The target is a J domain-containing protein from Gammaproteobacteria, or possibly one domain of it.

Target sequence: MEKFSWLLMDSDKLEESFQELRILVPKELGLEGLLTIDRKEDLLKVIDSYRKSVEFYSKDKYFISEKRKLAFLLKKHEKGVFDKELGITKKHYIDKVAAKEWKAKLAKEFHPDKNQGDTSLDYDEITSYINKIYNRMVGKA

Starting minibinder: DDDDDDEDELEELLKELDEDFDEKFKEAFFNNADVIFKLAKNASPKVFIKILKKIFKFFKKFFK

The site combines a helical stretch of the target, including V46, S49, Y50, S53, V54, F56 and Y57, with loop residues such as F4, L31 and L35. The binder meets it with its second and third helices.

All structures and outcomes here are computed predictions, unverified by experiment. Each variant mutates the binder and is compared with the reference, the best design so far, which is initially the starting sequence.

## Variant 1

Do V to Y at position 35 and I to V at position 51 hurt or help binding?

Result: They hurt predicted binding and are dropped. In the reference, V35 rests against target K45 and S49, and I51 against target L31 and L34. Tyrosine may crowd the first spot while valine underfills the second, but the variant cannot be placed reliably enough to tell.

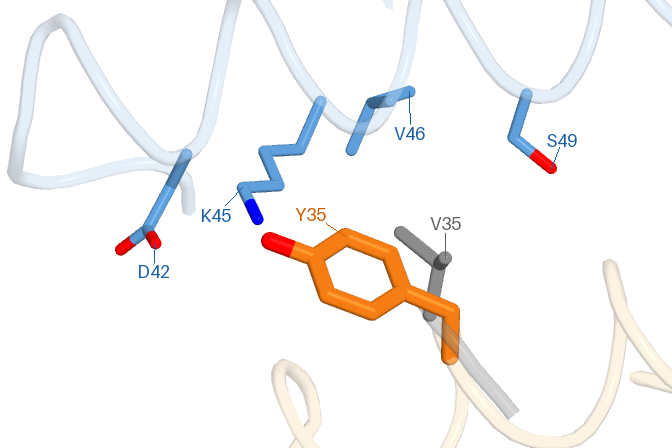
V to Y at position 35, with the old side chain gray, the new one orange, and target D42, K45, V46 and S49 blue. Dashes in these pictures mark polar contacts in a single prediction; the text goes by what most predictions agree on, which may be fewer bonds.

## Variant 2

Is binding lower or higher after K to L at position 24 and I to R at position 36?

Result: Predicted binding is far lower, so the reference stands. Binder K24 lies against target F56, and binder I36 among target L31, V46 and Y50. No dependable pose emerges, plausibly because arginine brings a charge into that hydrophobic patch.

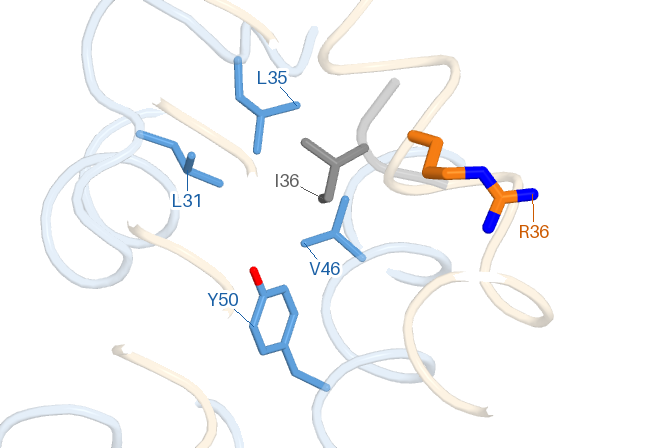
I to R at position 36, overlaid on the reference pose beside target L31, L35, V46 and Y50.

## Variant 3

Do F to L at position 21 and K to E at position 41 make the association less stable?

Result: No, modelled stability is about the same, and neither is kept. These loop positions make no lasting target contact before or after. The pose shifts: binder N32 gains hydrogen bonds to target S53 and the Y50 backbone, while binder L39 leaves target L35.

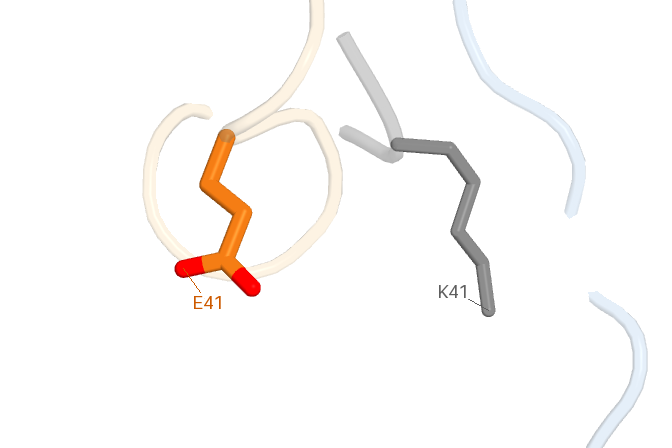
K to E at position 41, with the old binder overlaid on the new pose and no target residue nearby.

## Variant 4

What do F to M at position 25 and A to L at position 28 do to the strength of the complex?

Result: They are predicted to strengthen it, and this becomes the reference. Binder M25 reaches target F56 as well as Y57, and binder L28 presses on target F56, which alanine only grazed. Covering that aromatic ring with nonpolar side chains probably outweighs the contacts lost at binder I51 and F58, though neither mutation is tested alone.

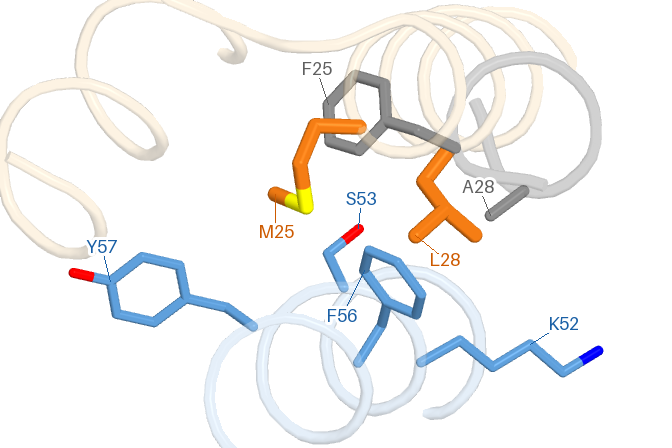
A to L at position 28 and F to M at position 25, beside target K52, S53, F56 and Y57.

## Variant 5

Do L to T at position 28 and K to L at position 54 favour binding or disfavour it?

Result: They strongly disfavour it in the prediction and are discarded. The variant has no trustworthy pose. Short, polar threonine may cover target F56 poorly, and leucine may not reproduce the fit of binder K54 against target G30 and L31.

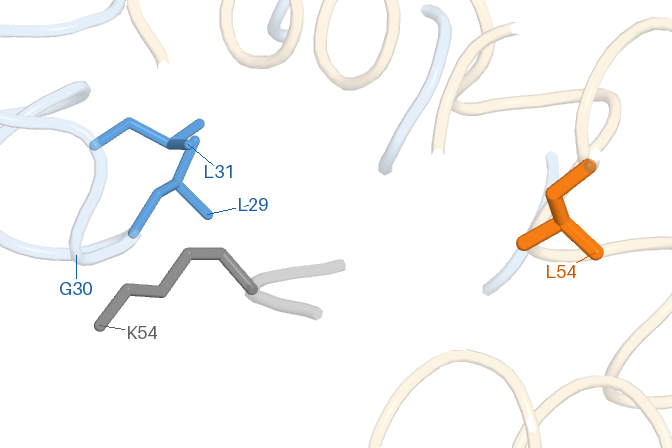
K to L at position 54, overlaid on the reference pose beside target L29, G30 and L31.

## Variant 6

Should the combination of L to N at position 28, K to S at position 41 and F to K at position 62 be avoided?

Result: Yes, expected binding drops sharply, and the reference stays. There, L28 covers target F56, F62 meets target F4 and F72, and K41 only brushes the target. Losing two hydrophobic side chains together may explain why the variant finds no clear placement.

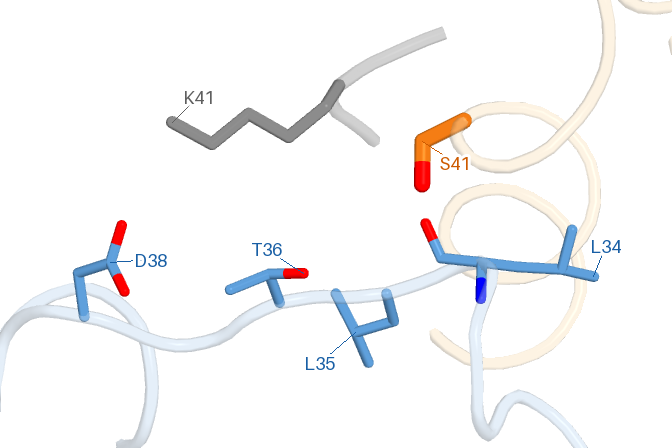
K to S at position 41, overlaid on the reference pose beside target L34, L35, T36 and D38.

## Variant 7

Do V to H at position 35 and F to M at position 63 hurt or help?

Result: They hurt predicted binding badly and are not kept. Binder V35 fits against target K45, V46 and S49, whereas histidine merely skims S49. Binder M63 holds target Y57 but loses phenylalanine's contacts with S53 and V54. Both replacements seem to match the surface less well.

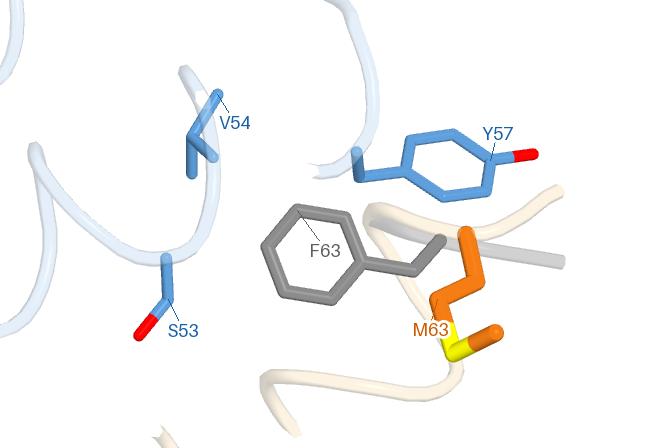
F to M at position 63, beside target S53, V54 and Y57.

## Variant 8

Is binding lower or higher after K to I at position 24 and K to N at position 61?

Result: Computed binding is much lower, so both lysines stay. Binder K24 leans on target F56, and binder K61 makes a backbone hydrogen bond with target K76 while sitting near the like-charged K3. Removing that repulsion might seem helpful, and without a reliable pose the loss remains unexplained.

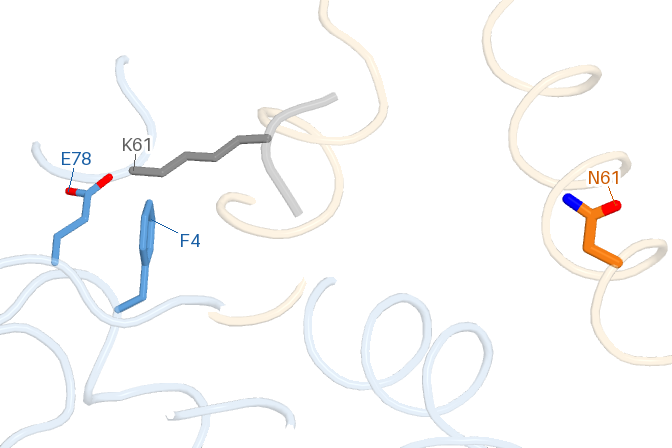
K to N at position 61, overlaid on the reference pose beside target F4 and E78.

## Variant 9

Do L to M at position 28 and F to Y at position 59 destabilize the association?

Result: No, predicted stability is about the same, and the reference is unchanged. Binder M28 keeps target F56 and adds K52, while binder Y59 adds a hydrogen bond to target S53. The extra contacts bring no evident net gain.

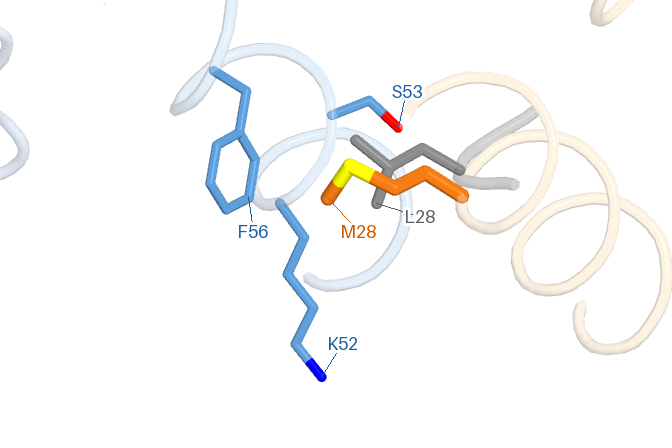
L to M at position 28, beside target K52, S53 and F56.

## Variant 10

What do K to L at position 24, F to D at position 62 and F to G at position 63 do to the complex?

Result: They greatly weaken the modelled complex and are rejected. The pose becomes uncertain. A likely cause is the removal of two rings, binder F62 from target F4 and F72, and binder F63 from target S53, V54 and Y57, although replacing K24 may contribute.

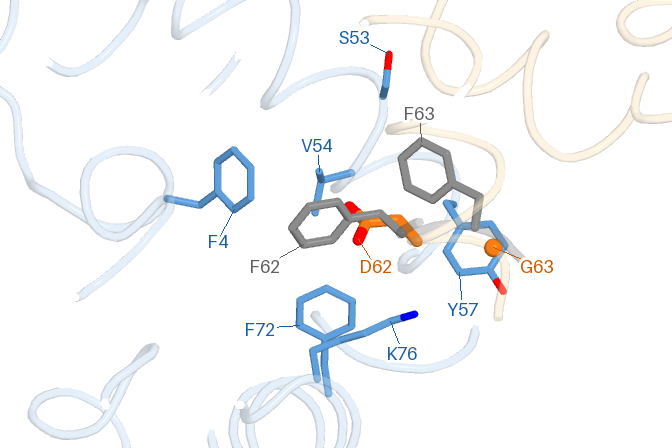
F to D at position 62 and F to G at position 63, overlaid on the reference pose near target F4, V54, Y57 and F72.

## Variant 11

Do L to H at position 39, K to H at position 61 and F to W at position 63 favour binding or disfavour it?

Result: They heavily disfavour predicted binding, and none is retained. Binder H39 gains hydrogen bonds with target T36 and D42 but leaves L35. Binder H61 loses the bond to target K76, and binder W63 touches only target Y57. The new polar contacts apparently cannot repay the lost packing.

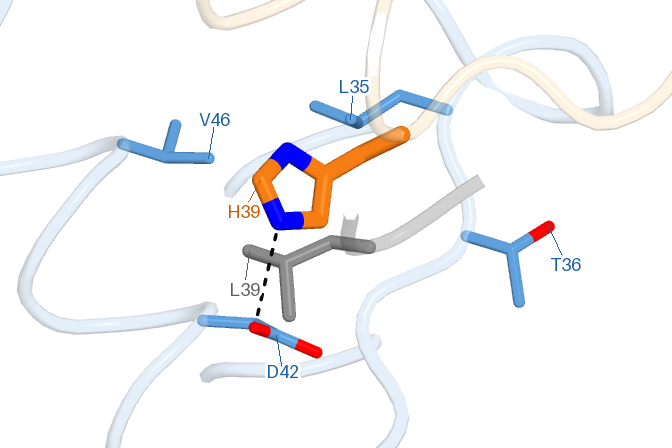
L to H at position 39, beside target L35, T36, D42 and V46.

## Variant 12

Should S to T at position 44 with F to Y at position 59 be avoided?

Result: No, the pair boosts predicted binding and becomes the reference. Binder Y59 keeps a ring against target S53 and adds a hydrogen bond to it, while position 44 has no consistent target contact either way. Tyrosine is the tempting explanation, but it gives no net gain in variant 9, so its partner mutation may matter.

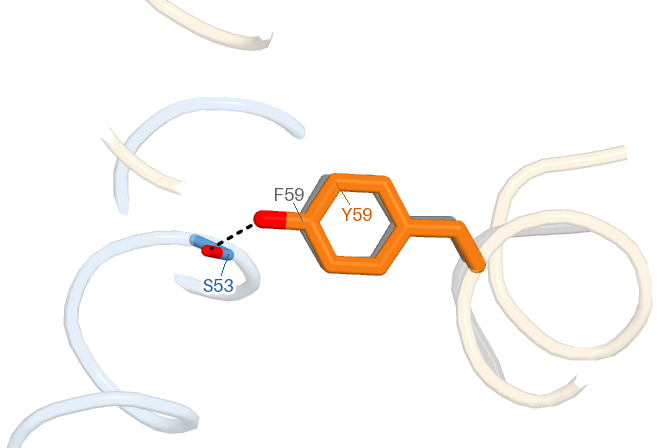
F to Y at position 59, beside target S53.

## Variant 13

Do N to Q at position 31 and K to E at position 61 hurt or help?

Result: Neither, as predicted binding is about level, and the reference holds. Binder Q31 hardly reaches target S49. Binder E61 turns the repulsion with target K3 into a salt bridge, which may be worth little because water competes for both charges.

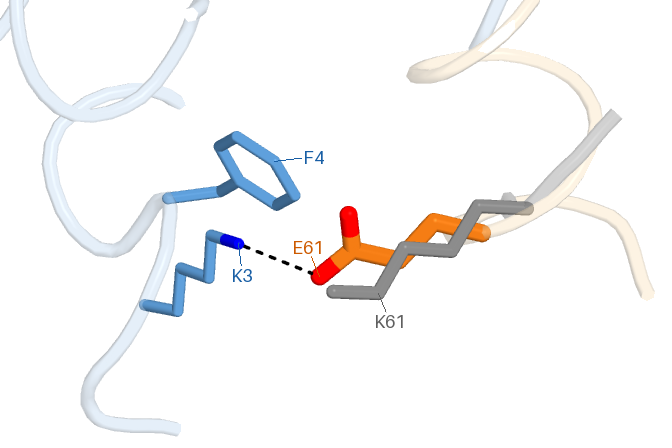
K to E at position 61, beside target K3 and F4.

## Variant 14

Is binding lower or higher after F to E at position 62 and F to D at position 63?

Result: It is predicted to be far lower, so both phenylalanines remain. In the reference they cover target L7, S53, V54 and Y57. Two carboxylates probably suit this largely nonpolar surface poorly, and no convincing pose is found.

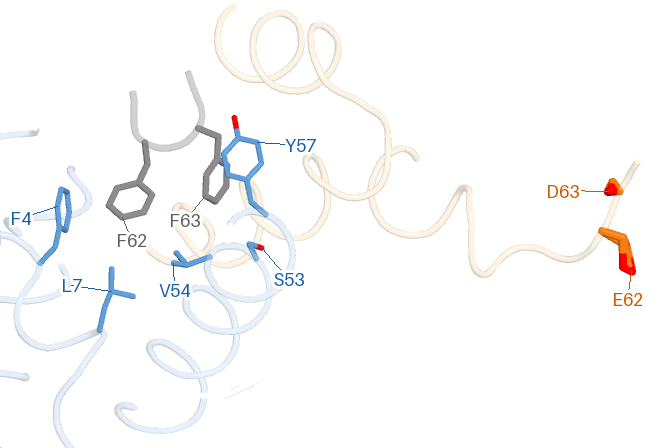
F to E at position 62 and F to D at position 63, overlaid on the reference pose near target F4, L7, V54 and Y57.

## Variant 15

Do N to T at position 32 and F to R at position 62 make the association less stable?

Result: No, computed stability is similar, and the pair is not adopted. Binder T32 keeps the hydrogen bond to target S49 and adds one to its backbone. Binder R62 only grazes target L7 and V54, so either the ring there is dispensable or threonine offsets its loss.

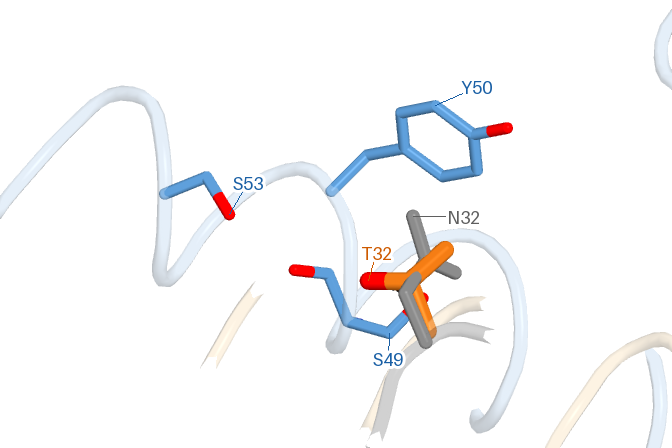
N to T at position 32, beside target S49, Y50 and S53.

## Variant 16

What do L to S at position 28, I to A at position 55 and F to L at position 58 do to the complex?

Result: They are expected to weaken it severely and are set aside. In the reference, L28 contacts target K52 and F56, F58 sits among target F4, L29 and Y50, and I55 brushes target Y50. Shrinking all three probably removes too much hydrophobic surface, though the new pose is unresolved.

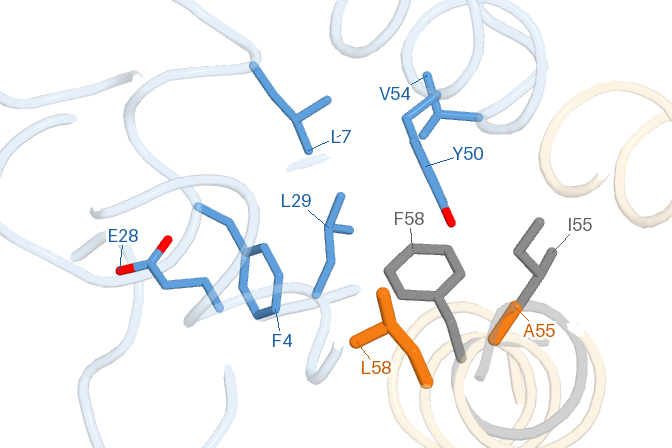
F to L at position 58 and I to A at position 55, near target F4, L29, Y50 and V54.

## Variant 17

Do I to R at position 36 and I to V at position 55 favour binding or disfavour it?

Result: They strongly disfavour modelled binding, and the reference stands. Binder I36 nestles among target L31, L35 and V46, whereas binder I55 scarcely meets the target. As in variant 2, R36 comes with no reliable pose, which points to the cost of burying a charge.

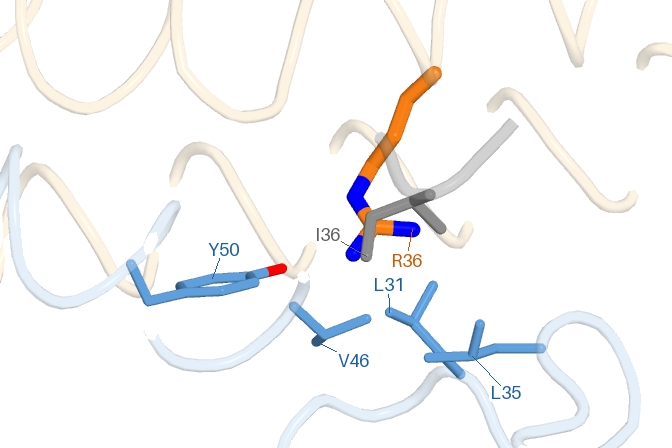
I to R at position 36, overlaid on the reference pose beside target L31, L35, V46 and Y50.

## Variant 18

Should L to F at position 28 with K to S at position 41 be avoided?

Result: Yes, predicted binding falls steeply, and neither is kept. The binder's placement becomes doubtful. A rigid ring may fit poorly against target K52 and F56, but serine is also suspect, since K41 in this reference lies on target T36 and shares a backbone hydrogen bond with target L34.

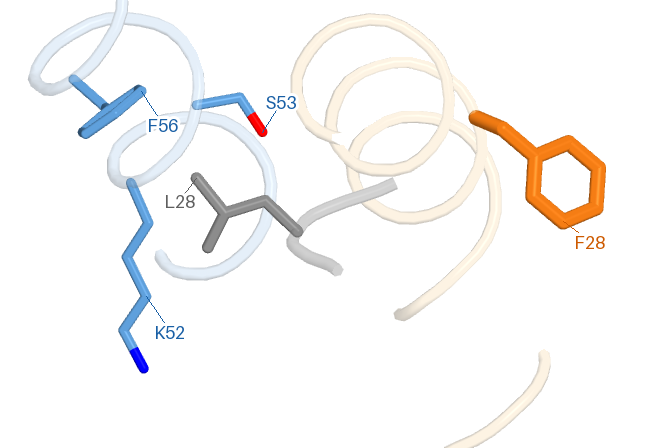
L to F at position 28, overlaid on the reference pose beside target K52, S53 and F56.

## Variant 19

Do N to T at position 32, I to L at position 36 and K to E at position 50 hurt or help?

Result: They help predicted binding, and all are carried forward. Binder L36 keeps target L31, L35 and V46 and adds Y50. Binder T32 preserves the hydrogen bond to target S49, while binder E50 largely withdraws from target L34. Leucine's shape may fit the patch better, but its effect is not isolated.

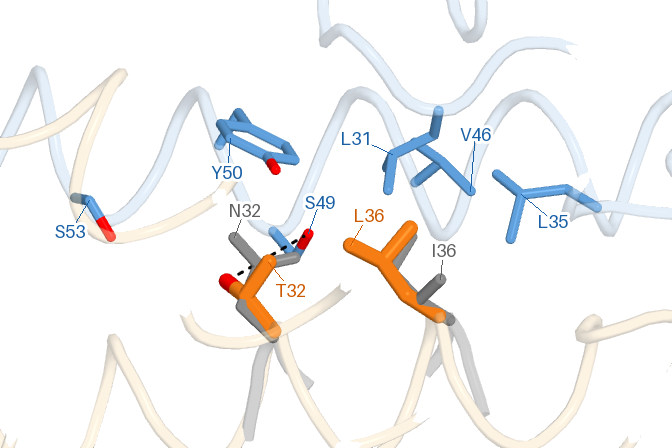
I to L at position 36 and N to T at position 32, near target L31, L35, V46, S49 and Y50.

## What the target wants

Variant 19 is the best design overall, with a confidently modelled interface and far better predicted binding than the start.

Final sequence: DDDDDDEDELEELLKELDEDFDEKMKELFFNTADVLFKLAKNATPKVFIEILKKIFKFYKKFFK

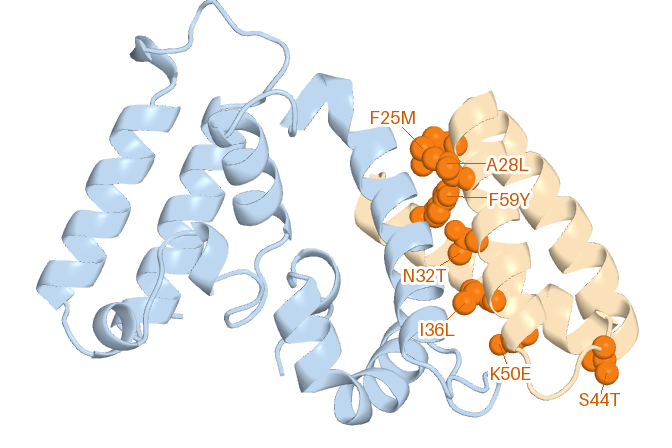
The final complex, with the target pale blue, the binder pale orange and side chains changed from the start as orange spheres.

On the binder's second helix, the predictions favour medium-sized nonpolar side chains: M25 and L28 over target F56, V35 against target K45 and V46, and L36 among target L31, L35, V46 and Y50. Between them, a small polar residue at position 32 hydrogen-bonds to target S49. Further along, binder L39 and K41 make backbone hydrogen bonds with target T36 and L34.

On the third helix they favour aromatics: F58 against target F4, Y50 and V54, Y59 bonded to target S53, and F63 over target V54 and Y57. Binder F62 covers target F4 and L7, although arginine is tolerated there alongside T32.

With the caution that mutations always come in groups here, the predictions argue against arginine at binder position 36, small polar residues or phenylalanine at 28, larger rings in place of valine at 35, and replacing K24 or F63. They also discourage giving up hydrophobic packing for extra hydrogen bonds.